# Fitting a nanobody to an acidic loop and helix of Immunity protein 51

The site on Immunity protein 51, from the Telluria group, posed a problem of mixed chemistry. A loop and a neighbouring helix set glutamates among aromatic rings and prolines, so a binder had to cover nonpolar surface while compensating for the water it stripped from charged groups and backbone.

Target sequence: MSDNSVLGIYTFEGIFEGKAVYEYAHPQEHALHKCMLFLLQEGADALWDSAIIEASKFGFEEVAMDAFSILQTEMLEQKPFVDLHPHIEESLTLGSSLVFYEKP

Starting nanobody sequence: QLQLVESGGGLVQAGGSLRLSCTASGSVRYMGWFRQGPGKEREFVASINWSSGSTYYADSVKGRFTISRDNAKNTLYLQMNSLKSEDTAVYYCAAISAYSPGYRYRHWGKGTRVTVSS

Every structure and binding effect described here was predicted by computation, not measured. Numbering is sequential along each chain and follows no antibody scheme.

At the start, binder residues 101 to 105, in CDR3, lay against the target loop around Tyr24 and the helix carrying Glu90, while the binder's framework also met the loop. Each variant was made from the best design so far, the incumbent, and compared with it.

## Arg29 to Tyr

Binder Arg29, in CDR1, had no lasting contact with the target. Its mutation to tyrosine was predicted to be harmless but no help, and the incumbent stayed. The ring found no partner either.

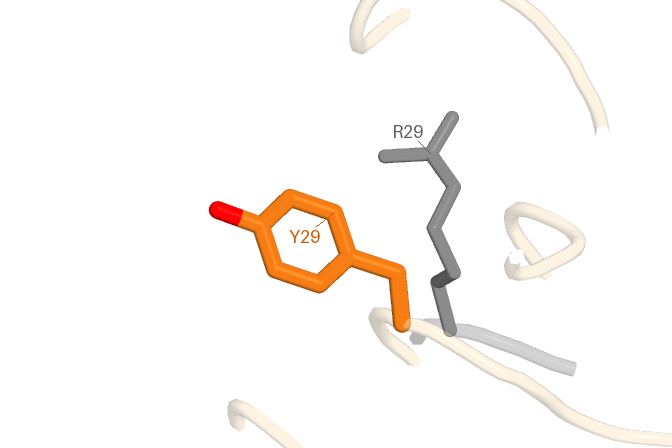
Arg29 to Tyr, with the old side chain gray and the new one orange; target residues, blue in other close-ups, are too distant to appear. These views use one predicted model apiece and draw its polar contacts as dashes; the text counts only contacts that most of the models share.

## Tyr103 to Val

Binder Tyr103 rested against target Ala25 and His87, while its backbone hydrogen-bonded to Ala25 and Glu90. With valine, predicted affinity was higher, and this variant became the incumbent.

Valine kept the backbone bonds and shifted its packing to target Tyr24. A compact, β-branched side chain favors an extended backbone, which may have suited the pairing with the target loop.

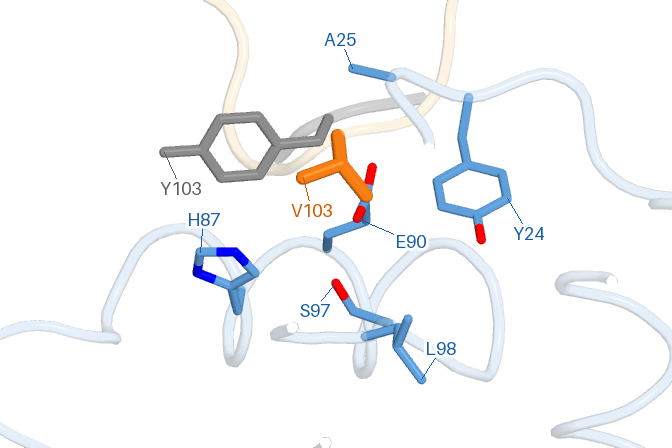
Tyr103 to Val, with target Tyr24, Ala25, His87 and Glu90.

## Pro101 to Tyr

Tyrosine replaced binder Pro101, which sat against Pro86 and Glu89 of the target helix. The predicted effect was strongly negative, and proline stayed. The variant could not be placed reliably; perhaps the loop needed proline's rigidity, or the helix left no room for a larger ring.

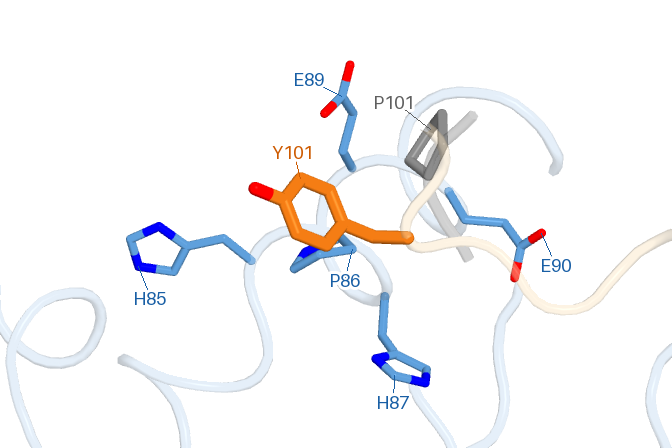
Pro101 to Tyr, laid onto the earlier design's pose, with target Pro86 and Glu89.

## Asn49 to Arg

Binder Asn49, in CDR2, made no persistent target contact. Arginine there gave a far poorer predicted binder and was dropped.

The new side chain did form a salt bridge with target Glu102, so the contacts did not explain the loss. An added ion pair need not repay the cost of desolvating and ordering its partners.

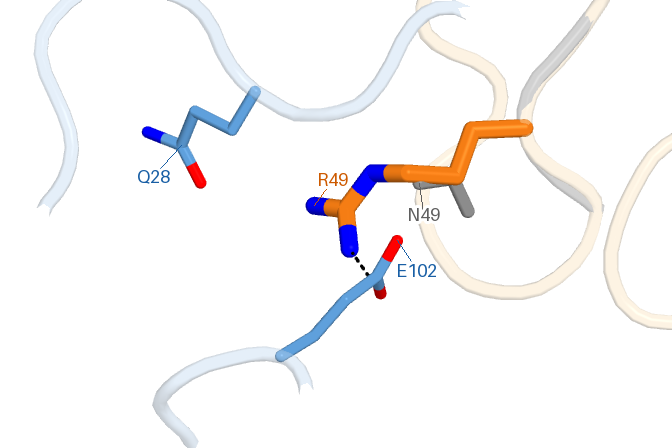
Asn49 to Arg, with the old binder laid onto the new pose, beside target Gln28 and Glu102.

## Tyr105 to Arg

Binder Tyr105 paired its backbone with that of target Glu23 and leaned on Tyr24. Mutation to arginine was predicted to diminish binding greatly, so tyrosine was kept. No dependable pose emerged. A positive charge near Glu23 apparently could not substitute for the ring's packing.

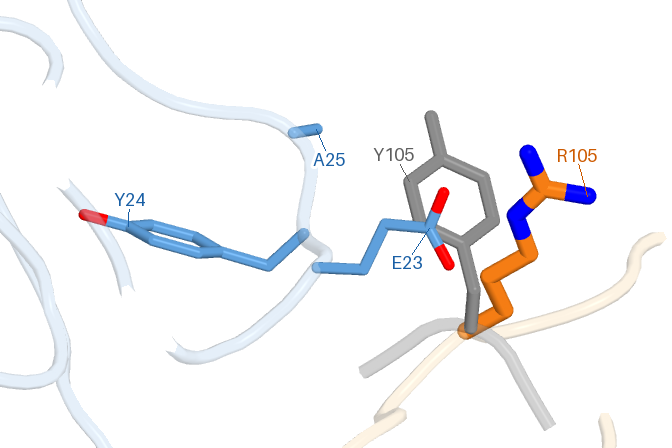
Tyr105 to Arg, with target Glu23, Tyr24 and Ala25.

## Tyr30 to Trp

In CDR1, binder Tyr30 covered target Ala25. Tryptophan was predicted to be helpful and was carried forward.

The indole lay on the same alanine, and elsewhere binder Tyr56 gained packing against target Pro27 and Gln28. The larger ring may have covered the methyl group more fully, or settled the nanobody closer along the loop.

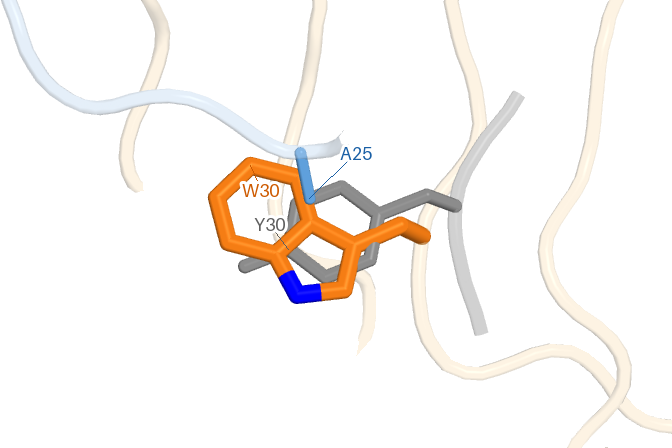
Tyr30 to Trp, with target Ala25.

## Arg104 to Ser

Binder Arg104 lay among target Tyr22, Tyr24, Glu90 and Leu94. It hydrogen-bonded to the side chain and backbone of Ser96, and through its own backbone to Glu90. With serine, predicted affinity was much lower, and the incumbent stood.

The modelled placement was uncertain. Serine was presumably too short to fill the space by the tyrosines or reach Ser96.

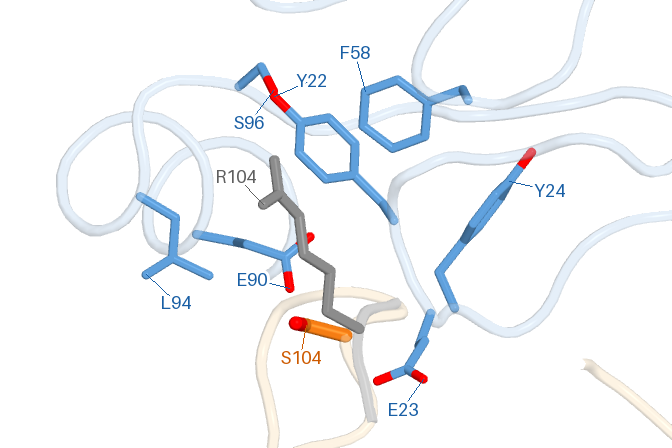
Arg104 to Ser, laid onto the earlier design's pose, with target Tyr22, Tyr24, Glu90 and Ser96.

## Tyr56 to Pro

Binder Tyr56, at the end of CDR2, now touched target Pro27 and Gln28. Proline was predicted to boost binding, and it joined Trp30 and Val103 in the incumbent.

It touched the same residues, while the backbone of binder Tyr57 gained a hydrogen bond to Gln28. Proline's restricted geometry may have held its neighbour in position for that bond.

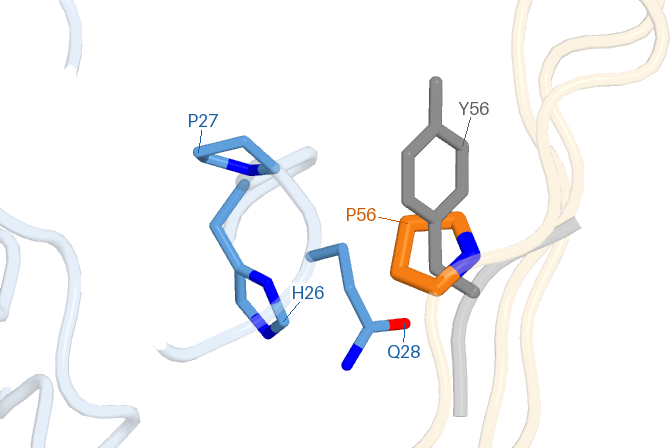
Tyr56 to Pro, with target His26, Pro27 and Gln28.

## Arg104 to Lys

Lysine preserved the charge of binder Arg104, which reached past target Tyr22 and Tyr24 to Ser96. The mutation was predicted to be very harmful and was not kept.

Lysine retained all of arginine's partners and added target Phe58, so the contacts alone offered no explanation. Possibly the flat guanidinium group stacked and hydrogen-bonded with a geometry that an ammonium group could not match.

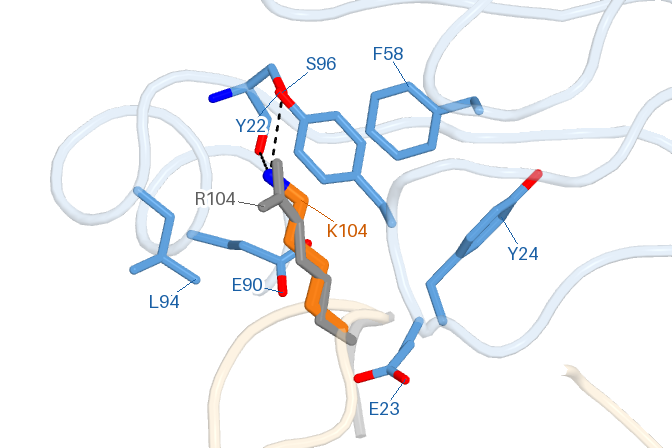
Arg104 to Lys, with target Tyr22, Tyr24, Phe58, Glu90 and Ser96.

## Val103 to Tyr

Binder Val103, which touched target Tyr24 and made backbone bonds to Ala25 and Glu90, was returned to tyrosine. The predicted effect was negative, so valine remained.

The ring moved back onto Ala25 and His87, and a salt bridge between binder Arg106 and target Glu90 was lost. With the backbone bonds intact, the cost probably lay in how the bulkier side chain seated CDR3.

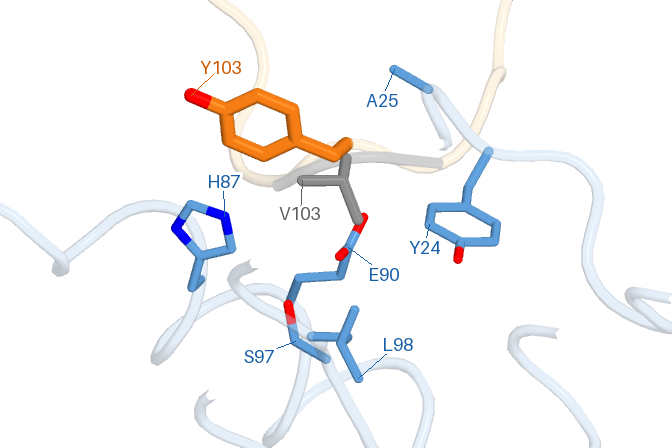
Val103 to Tyr, with target Tyr24, Ala25, His87 and Glu90.

## Tyr105 to Asn

In this incumbent, binder Tyr105 lay across target Tyr24 and Ala25, its backbone still bonded to Glu23. The asparagine variant was a much poorer predicted binder and was set aside. It had no well-defined pose, and a small amide probably offered too little surface to cover this stretch of loop.

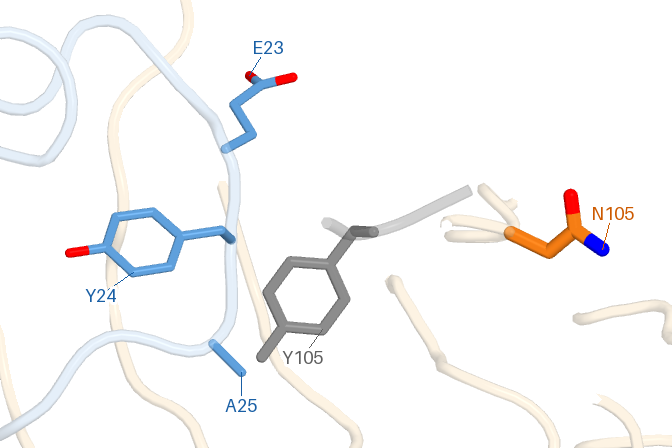
Tyr105 to Asn, laid onto the earlier design's pose, with target Glu23, Tyr24 and Ala25.

## Val103 to Leu

Leucine lengthened the side chain at binder position 103, where valine met target Tyr24. Predicted affinity was lower, and the incumbent was unchanged.

Leucine kept the backbone bonds and Tyr24, and also pressed against target Ala25, His87 and Phe100. Touching more of the target was thus no advantage, which suggested that valine's size or β-branching mattered more.

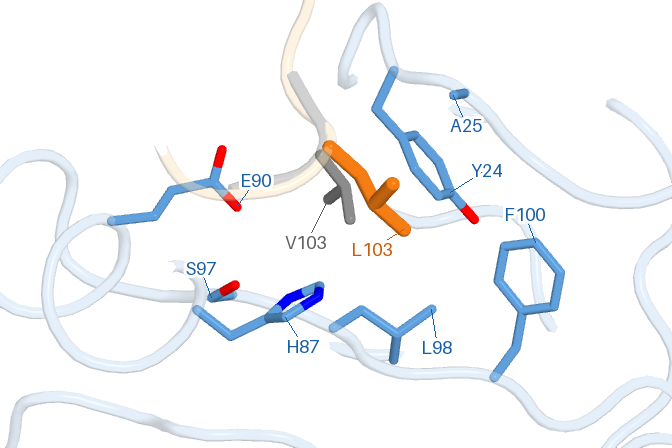
Val103 to Leu, with target Tyr24, Ala25, His87 and Phe100.

## Val103 to Met

Flexible, unbranched methionine took the place of binder Val103 beside target Tyr24. It was predicted to diminish binding and was discarded.

The backbone bonds survived, but the side chain traded Tyr24 for target His87. Like tyrosine and leucine, it reached that histidine without benefit, again pointing to a preference for a compact residue.

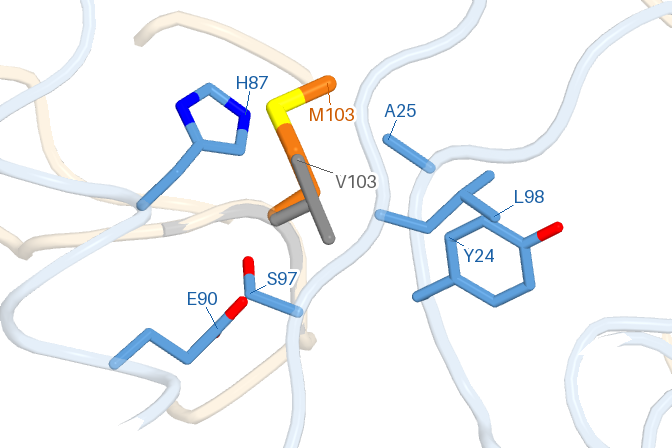
Val103 to Met, with target Tyr24, Ala25, His87 and Glu90.

## Pro56 to Gly

Binder Pro56, nestled against target Pro27 and Gln28, became glycine. Predicted affinity was far lower, and proline was retained.

Glycine made no stable contact, and the bond from binder Tyr57 to Gln28 disappeared. Removing the ring likely cost both packing surface and backbone restraint.

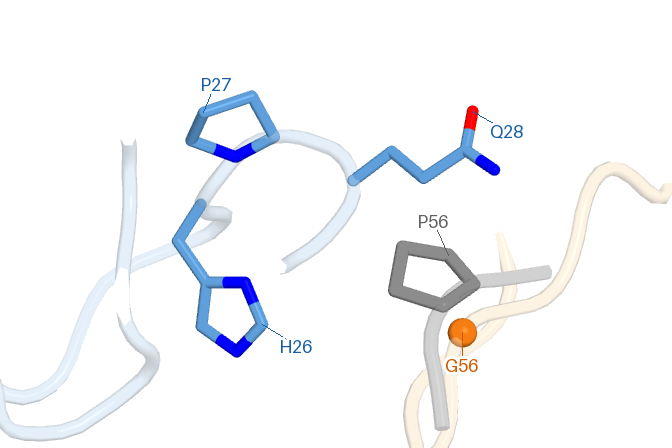
Pro56 to Gly, with target His26, Pro27 and Gln28.

## Thr55 to Ser

Binder Thr55 only grazed target Gln28. The predicted effect of serine was neutral, so threonine stayed. Serine brushed Gln28 just as lightly, suggesting that the missing methyl group had contributed little.

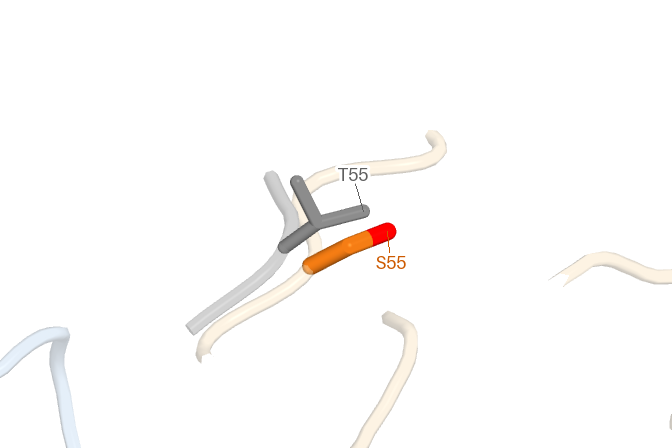
Thr55 to Ser, with no target residue near enough to be drawn.

## Tyr105 to Leu

Leucine put an aliphatic side chain where binder Tyr105 covered target Tyr24 and Ala25. This was predicted to be severely harmful, and tyrosine remained. The complex could not be modelled with confidence, but hydrophobicity alone seemed insufficient here.

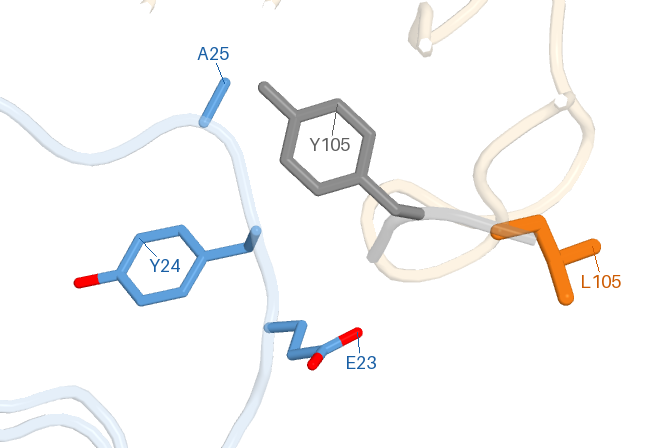
Tyr105 to Leu, with target Glu23, Tyr24 and Ala25.

## Val103 to Lys

Binder Val103, in contact with target Tyr24 and bonded through its backbone to Ala25 and Glu90, was mutated to lysine. The result was a far poorer predicted binder, which was not pursued.

No trustworthy pose was found. Since the larger uncharged residues had cost less, burying a charge may have added to the penalty of length, despite the nearby glutamate.

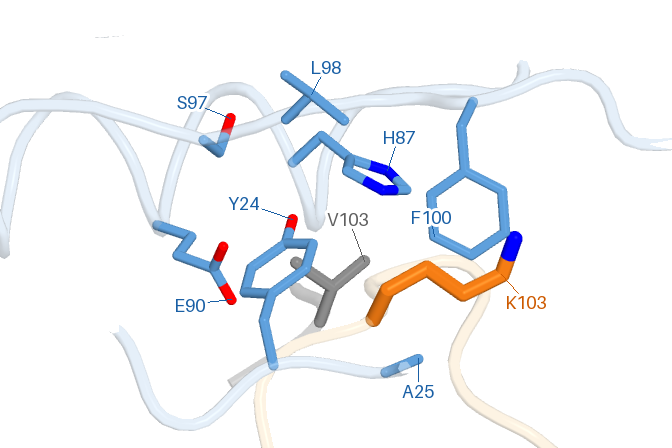
Val103 to Lys, with target Tyr24, His87, Glu90 and Leu98.

## Tyr105 to Lys

Lysine replaced binder Tyr105, which rested on target Tyr24 and Ala25 next to Glu23. It was predicted to diminish binding sharply, and the incumbent held. Its placement was unresolved, as with arginine, asparagine and leucine, consistent with a need for the broad aromatic face that all of them lacked.

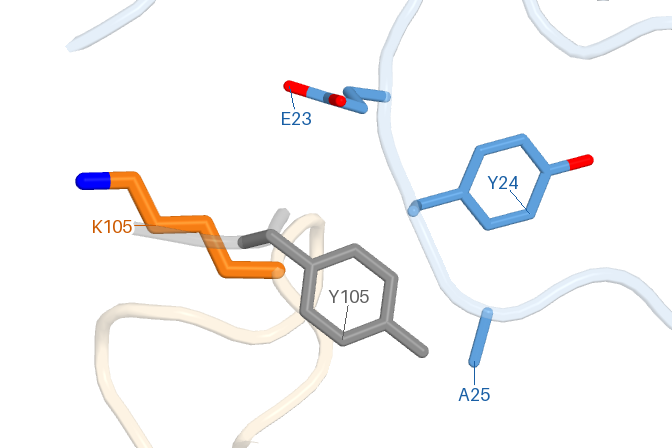
Tyr105 to Lys, with target Glu23, Tyr24 and Ala25.

## Tyr30 to Trp, Tyr56 to Pro and Tyr103 to Val together

The best design carried these three mutations. It was a far better predicted binder than the starting nanobody, and its interface was modelled with confidence.

Final sequence: QLQLVESGGGLVQAGGSLRLSCTASGSVRWMGWFRQGPGKEREFVASINWSSGSTPYADSVKGRFTISRDNAKNTLYLQMNSLKSEDTAVYYCAAISAYSPGVRYRHWGKGTRVTVSS

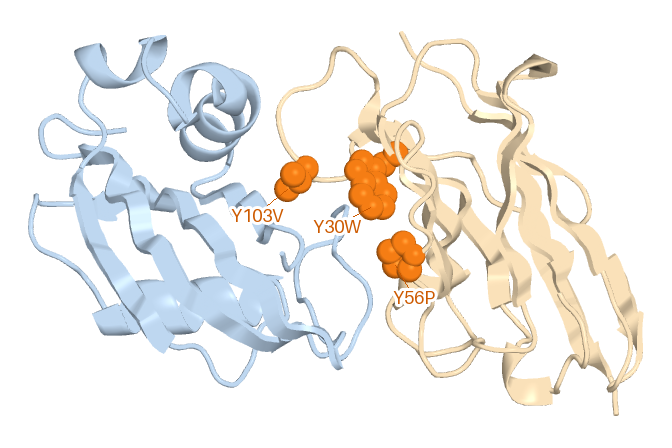
The whole final complex, with the target pale blue, the binder pale orange and the side chains that differ from the start as orange spheres.

The predictions favored a CDR3 with proline at 101 against the target helix, compact valine at 103, arginine at 104 reaching past the target tyrosines to Ser96, and tyrosine at 105 over Tyr24 and Ala25. Backbone hydrogen bonds tied this segment to target Glu23, Ala25, Pro86 and Glu90. Along the target loop, they favored a large aromatic at binder position 30 and rigid proline at 56. Binder Phe34, Arg42 and Trp108 surrounded target Glu23 but were never varied, while positions 29 and 55 each tolerated the one mutation tried.

The changes to avoid, by these predictions, were longer side chains at 103, loss of the ring at 105, tyrosine at 101, glycine at 56, and even conservative lysine at 104. Although the site was acidic, new positive charges at 49, 103 and 105 all greatly lowered predicted affinity. This target appeared to reward shape and backbone fit more than added charge.